# Fitting a minibinder to an OB-fold domain

A proline, the second of two in a row, sits in a loop beside a set of strands rich in isoleucine and tyrosine. This site belongs to our target, the ChsH2 C-terminal OB-fold domain-containing protein from Thermoprotei. All structures and outcomes below are computed from a structural model, so they are plausible but untested by experiment.

Target sequence: MVKMFKYYVCEKCGKGYYPKKVRCRCGSTSFKEVIDENAEGKIYTYTIIYVPPKGFTPPIAVAIAEYNGMRFLGKYNGDPGKIKIGEKVRLDTSEDGSILISPIES

Starting 80-residue minibinder: GKSLIDFHGEFSEKLQKKADEFYKKAQKIADKAGSKNKGEVAFAAAEGALEILLAEDDEEEVDEAMDEALEQIKEIAKSD

Substitutions are always in the binder. Each mutant is made from, and compared with, the best design so far, called the working design.

## Helix 2 against the strands

What does E47I do in helix 2? It is predicted to improve binding. Glu47 only grazes target Leu73, whereas Ile47 rests against target Val62, and this nonpolar patch probably suits a hydrocarbon better than a charge. Binder Glu61 also gains a salt bridge to target Lys21. The substitution is kept.

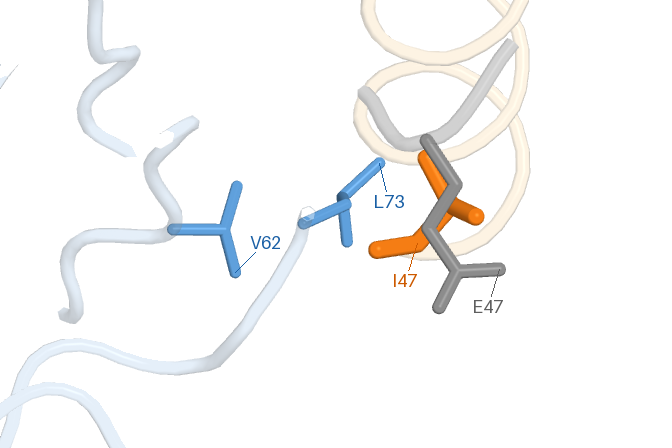
E47I beside target Val62 and Leu73, with the old side chain gray, the new one orange and target residues blue. Here and below, any dashes link polar atoms that lie close in one sampled model; the discussion ignores those that don't recur across predictions.

How do F43Y and L53I, in the same helix, fare together? The calculation favors them, and both are carried forward. Tyr43 retains phenylalanine's contacts with target Ile49, Pro53 and Ile60, while Ile53 settles against target Ile64, which leucine hardly reached. That closer fit may help, though this mutant cannot separate the two contributions.

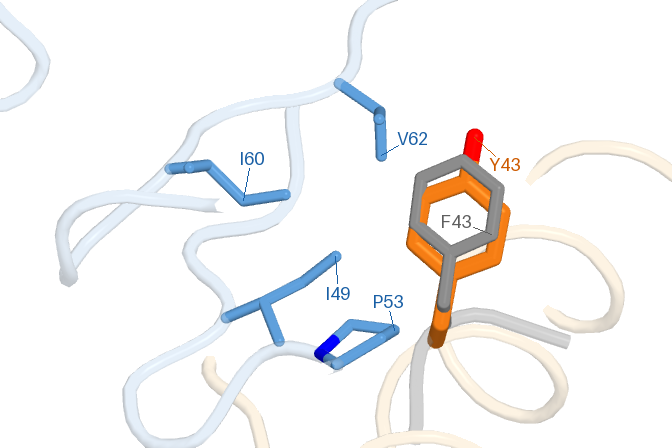
F43Y among target Ile49, Pro53, Ile60 and Val62.

## The faces of helices 1 and 2

What follows from A26S and Q27L in helix 1? This mutant is a better predicted binder and becomes the working design. Position 26 makes no lasting contact either way, but Leu27 reaches target Val51, plausibly extending the nonpolar interface. The binder shifts: its Ser12 hydrogen-bonds to the backbone of target Tyr44, its Ser12 and Glu13 meet target Ile85, and its Glu56 loses a salt bridge to target Arg71.

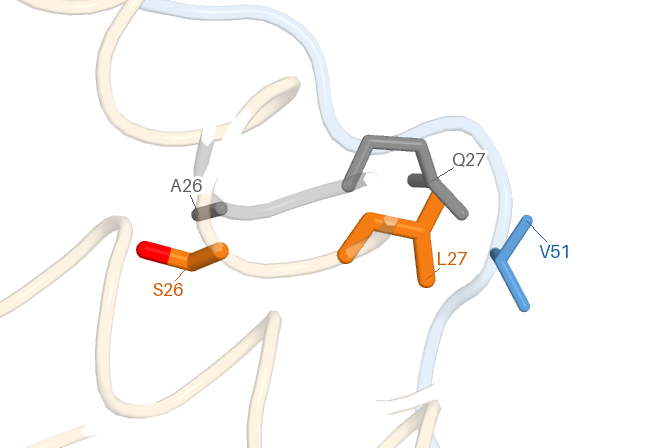
Q27L and A26S with target Val51, the old binder overlaid on the new pose.

How does helix 2 respond to A46E and I53E? The pair is predicted to impair binding severely. Ala46 lay against target Ile49, and Ile53 against target Thr45 and Ile64; now the binder cannot be placed reliably. Burying carboxylates against isoleucines is a likely cause.

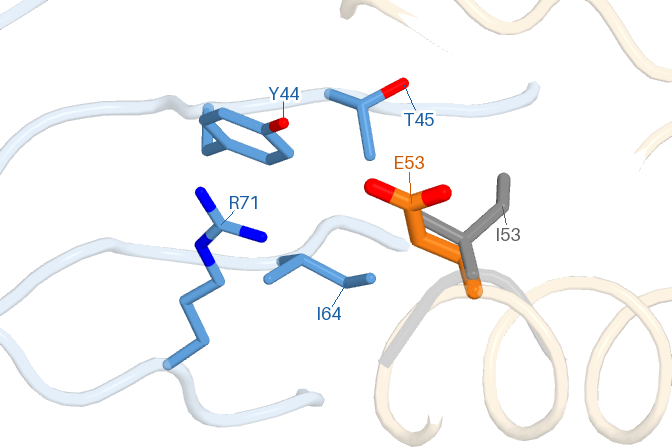
I53E with target Tyr44, Thr45, Ile64 and Arg71.

## Around target Ile85 and Pro53

What happens when S12A in helix 1 accompanies Y43F? The result is a poorer predicted binder. Ala12 touches target Tyr44 and Ile85 but lacks serine's hydrogen bonds to target Tyr44 and Thr45. Phe43 keeps the same neighbors as tyrosine. Either missing hydroxyl could matter.

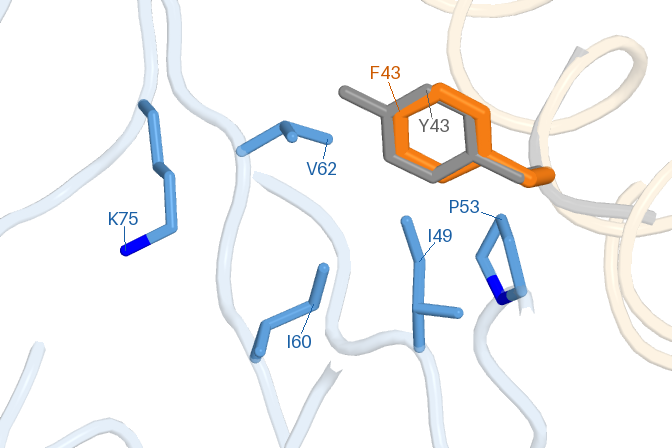
Y43F with target Ile49, Pro53, Ile60, Val62 and Lys75.

And S12P with Y43F? This pairing is strongly disfavored. Phe43 again holds its contacts, but Pro12 loses those of serine and the binder moves. Proline has no amide hydrogen and restricts the backbone, which may unsettle this part of helix 1.

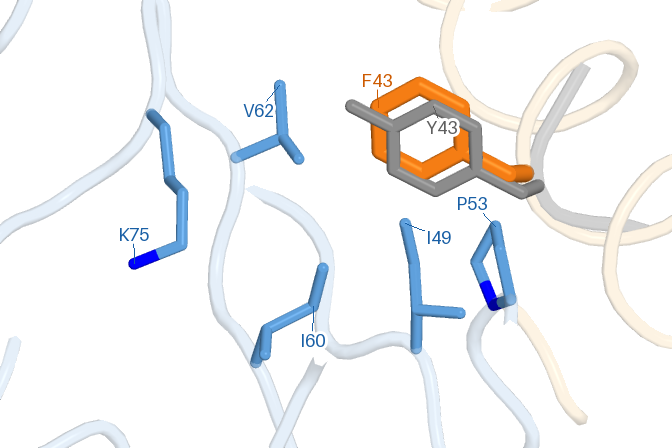
Y43F near target Ile49, Pro53 and Ile60.

What does Y43F do alone? It is predicted to be very harmful, so the working design retains Tyr43. The ring still meets target Ile49, Pro53 and Ile60, yet the binder shifts, its Ser12 and Glu13 leaving target Ile85. The hydroxyl appears important, although the ring's contacts do not show why.

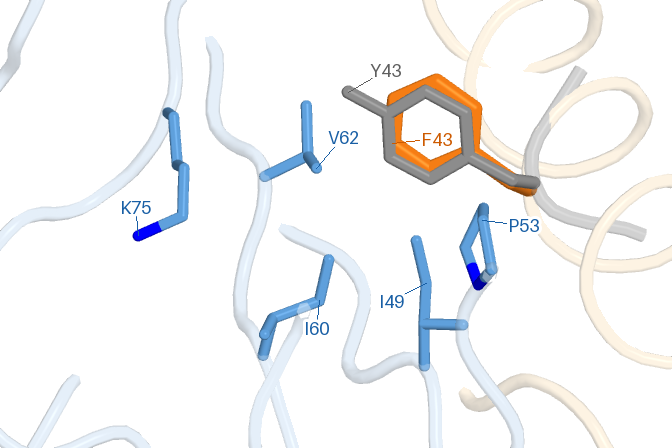
Y43F and target Ile49, Pro53, Ile60 and Lys75.

What comes of Q16F in helix 1 with E40V in helix 2? The mutant is far inferior by the score. Val40 touches target Pro53 as glutamate did, but Phe16 loses glutamine's contact with target Tyr46 and the backbone hydrogen bond to target Thr45. The binder repositions, perhaps because helix 1 has lost an anchor.

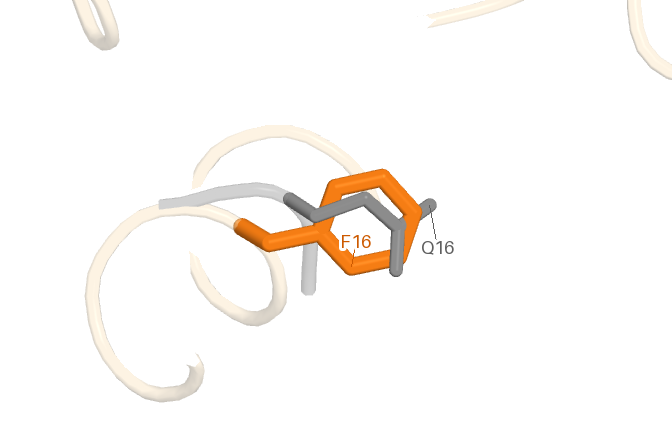
Q16F, the old binder overlaid on the new pose, with no target residue near enough to draw.

## The end of helix 2 and the binder's loops

How do K2Y, in the opening loop, and L54Y, in helix 2, perform? They are heavily disfavored. Lys2 only skimmed the target, while Leu54 nestled among target Ile64, Arg71 and Leu73. No dependable bound arrangement emerges, possibly because tyrosine is too bulky at position 54.

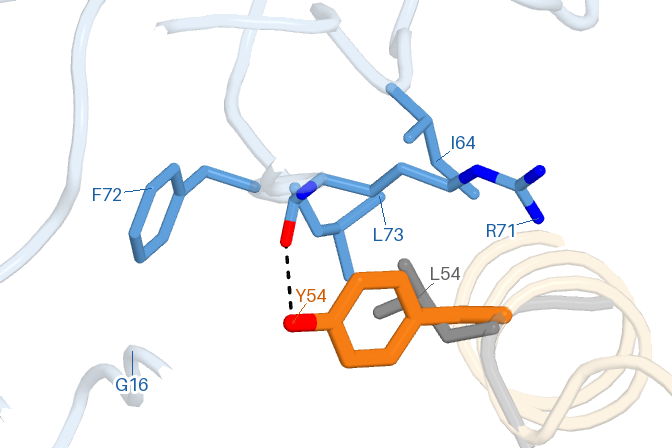
L54Y with target Ile64, Arg71, Phe72 and Leu73.

What about F7W, L15P, I53Y and L54W together? Predicted binding is greatly impaired, and the model finds no convincing placement. Phe7 had no regular partner, but Leu15 lay on target Tyr44 and Thr45, and both Ile53 and Leu54 met target Ile64. Proline may distort helix 1, and large rings may crowd helix 2.

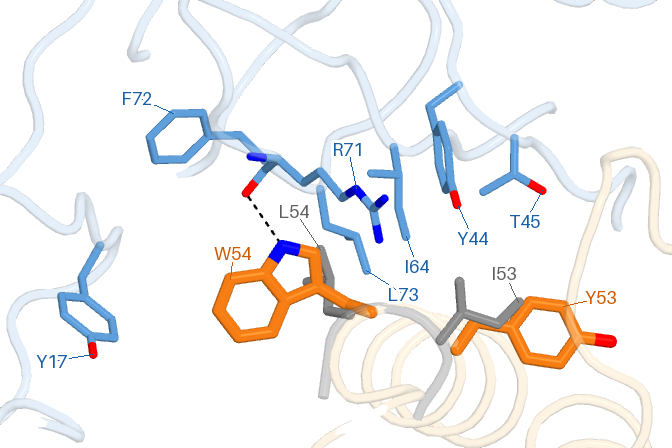
L54W and I53Y with target Tyr44, Thr45, Ile64, Arg71 and Leu73.

Where do K2Y, E51F, A55L and D57S lead? They give a much poorer predicted binder. Phe51 merely brushes target Leu73, as glutamate did, and Tyr2 and Ser57 lose their predecessors' faint contacts. Leu55 lacks alanine's backbone hydrogen bond to target Arg25, and the binder shifts. The added nonpolar surface seems to find little to cover.

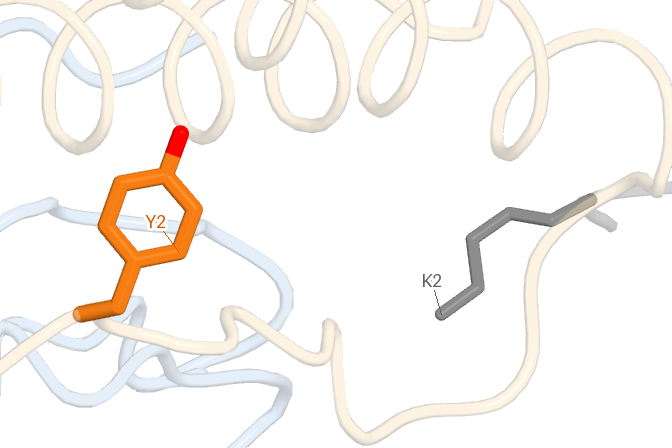
K2Y, the old binder overlaid on the new pose, with no target residue in drawing range.

## Along the target's strands and adjoining loop

What is the effect of I5L, in the opening loop, with S12K? The pair is predicted to be harmless but brings no gain, so it is not adopted. Leu5 loses isoleucine's contact with target Tyr44. Lys12 lies against target Tyr44 and Ile85 without serine's hydrogen bonds, suggesting that those bonds are dispensable.

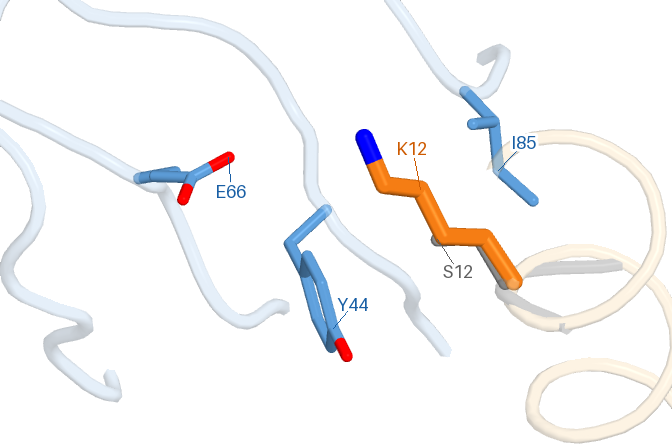
S12K with target Tyr44, Glu66 and Ile85.

How does the combination E13D, E40Q, L50K and I53V compare? It is much inferior by the score. The binder moves, Asp13 loses target Ile85, and Val53 loses target Thr45, while Gln40 still meets target Pro53. Lys50 hydrogen-bonds to target Thr45, Thr47 and the Tyr46 backbone but gives up target Val62 and Ala63. Those bonds may not repay the cost of burying a charge.

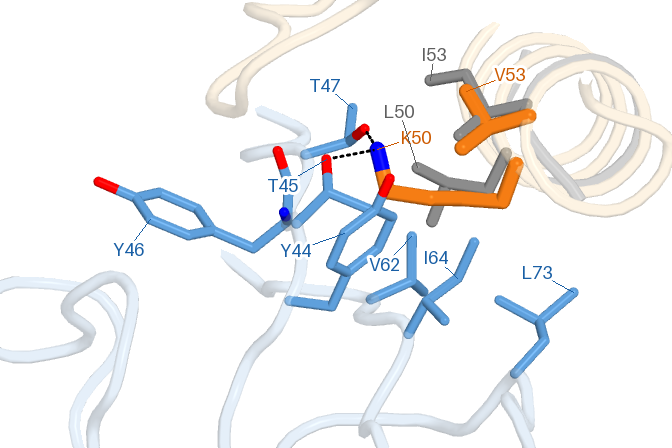
L50K and I53V with target Thr45, Tyr46, Thr47, Val62 and Ile64.

What do G39I and Y43W bring to helix 2? The calculation disfavors them sharply. Ile39 presses on target Val51 and Pro53, which glycine scarcely reached, and Trp43 adds target Pro52, Phe56 and Val62 to tyrosine's partners. However, binder Ser12 and Glu13 leave target Ile85, so the extra bulk may lever helix 1 out of place.

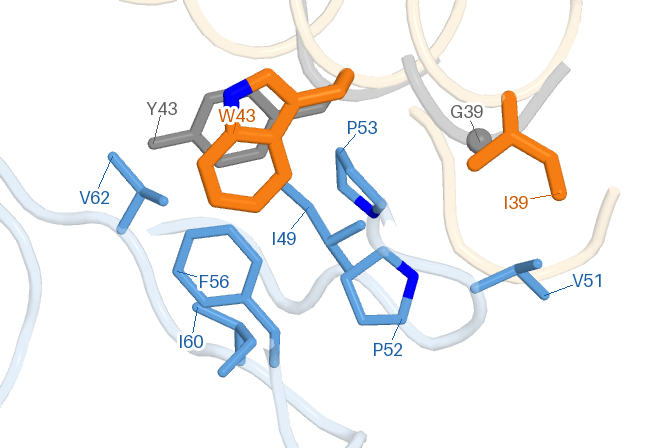
Y43W and G39I with target Ile49, Val51, Pro52, Pro53 and Phe56.

Does F7E, in the opening loop, make a difference? It is predicted to impair binding. Neither side chain engages the target consistently, so the contacts leave this result unexplained.

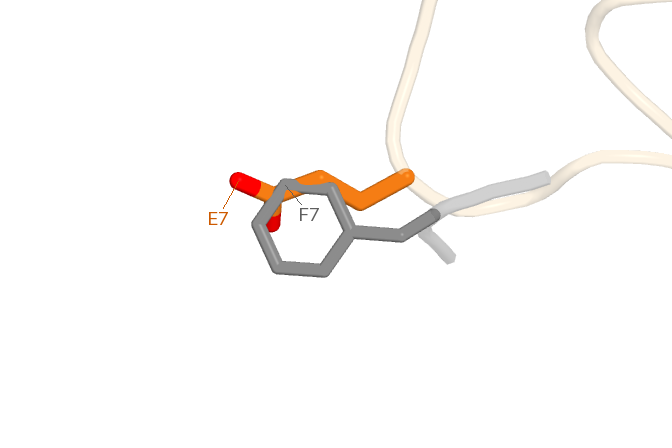
F7E, the old binder overlaid on the new pose, with no target residue close enough to show.

What results from K2A, F11M, L50I and L54V? The set is predicted to be very harmful, leaving no trustworthy pose. Lys2 and Phe11 were peripheral, but Leu50 covered target Tyr46, Val62, Ala63, Ile64 and Leu73, with Leu54 alongside. Isoleucine and valine branch nearer the backbone and may fit these positions less well.

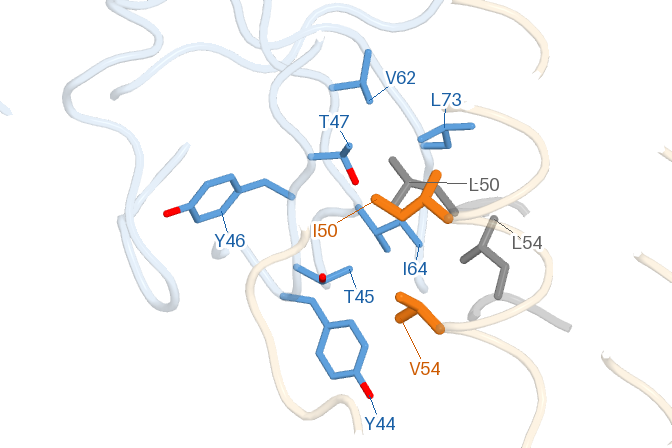
L50I and L54V with target Tyr46, Val62, Ile64 and Leu73.

## From target Ile85 to Arg25

How do S12A, D31E, A45G and A55E fare? They are predicted to be helpful, and all enter the working design. Ala12 gives up serine's hydrogen bonds but stays against target Ile85, while positions 31 and 45 remain without steady partners. Glu55 keeps the backbone hydrogen bond to target Arg25 and adds a salt bridge to it. That charge pairing is a plausible contributor, though it is not tested alone.

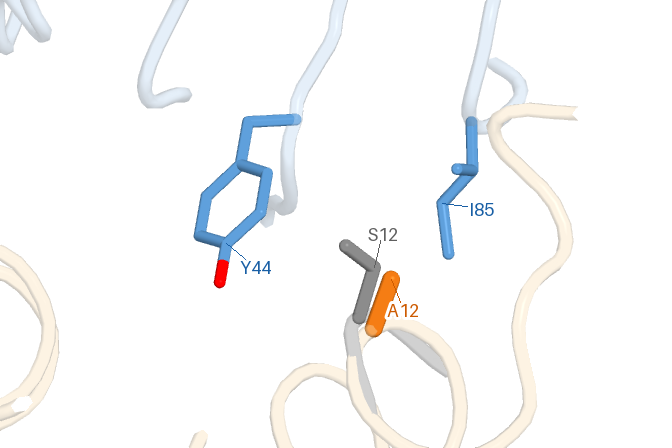
S12A with target Tyr44 and Ile85.

What happens with L4I, L27I, L50M and E55V? This mutant is a far poorer predicted binder and is set aside. Position 4 stays uninvolved, and Met50 adds target Thr45 and Thr47 to leucine's contacts. Ile27, however, loses target Val51, and Val55 cannot form the salt bridge to target Arg25. Either loss, or methionine's flexibility, could be responsible.

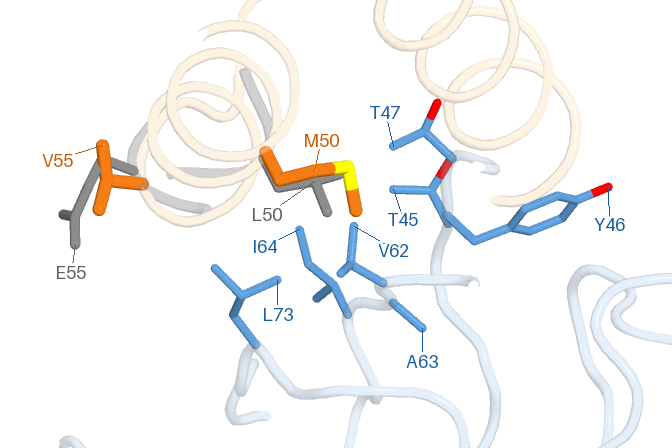
L50M and E55V with target Thr45, Tyr46, Thr47, Val62, Ile64 and Leu73.

## The whole interface

The best design carries S12A, A26S, Q27L, D31E, F43Y, A45G, E47I, L53I and A55E. It is a far better predicted binder than the start, with a confidently modelled interface.

Final sequence: GKSLIDFHGEFAEKLQKKADEFYKKSLKIAEKAGSKNKGEVAYAGAIGALEIILEEDDEEEVDEAMDEALEQIKEIAKSD

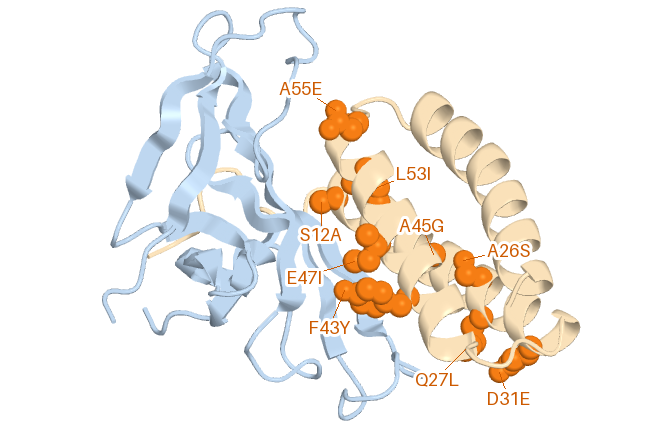
The final complex, target pale blue and binder pale orange, with side chains that differ from the start as orange spheres.

The predictions favor a largely nonpolar face on binder helix 2. Tyr43, with its hydroxyl, belongs against target Ile49, Pro53 and Ile60, and small Ala46 against target Ile49. Aliphatic Ile47, Leu50, Ile53 and Leu54 together cover target Val62, Ile64 and Leu73.

On helix 1, they favor Leu27 at target Val51, Tyr23 at target Ile49 and Leu15 at target Tyr44, with Gln16 and Asp20 hydrogen-bonding to target Thr45 and Thr47. Binder position 12 appears more tolerant. At the rim, acidic Glu55 and Asp57 complement target Arg25 and Arg71.

The calculations disfavor Y43F and F7E individually. Judging from combined substitutions, they also argue against charges at binder positions 46, 50 and 53, added bulk at 39, 43, 53 and 54, and proline in helix 1. Extra local contacts appear to be a poor trade when they dislodge that helix.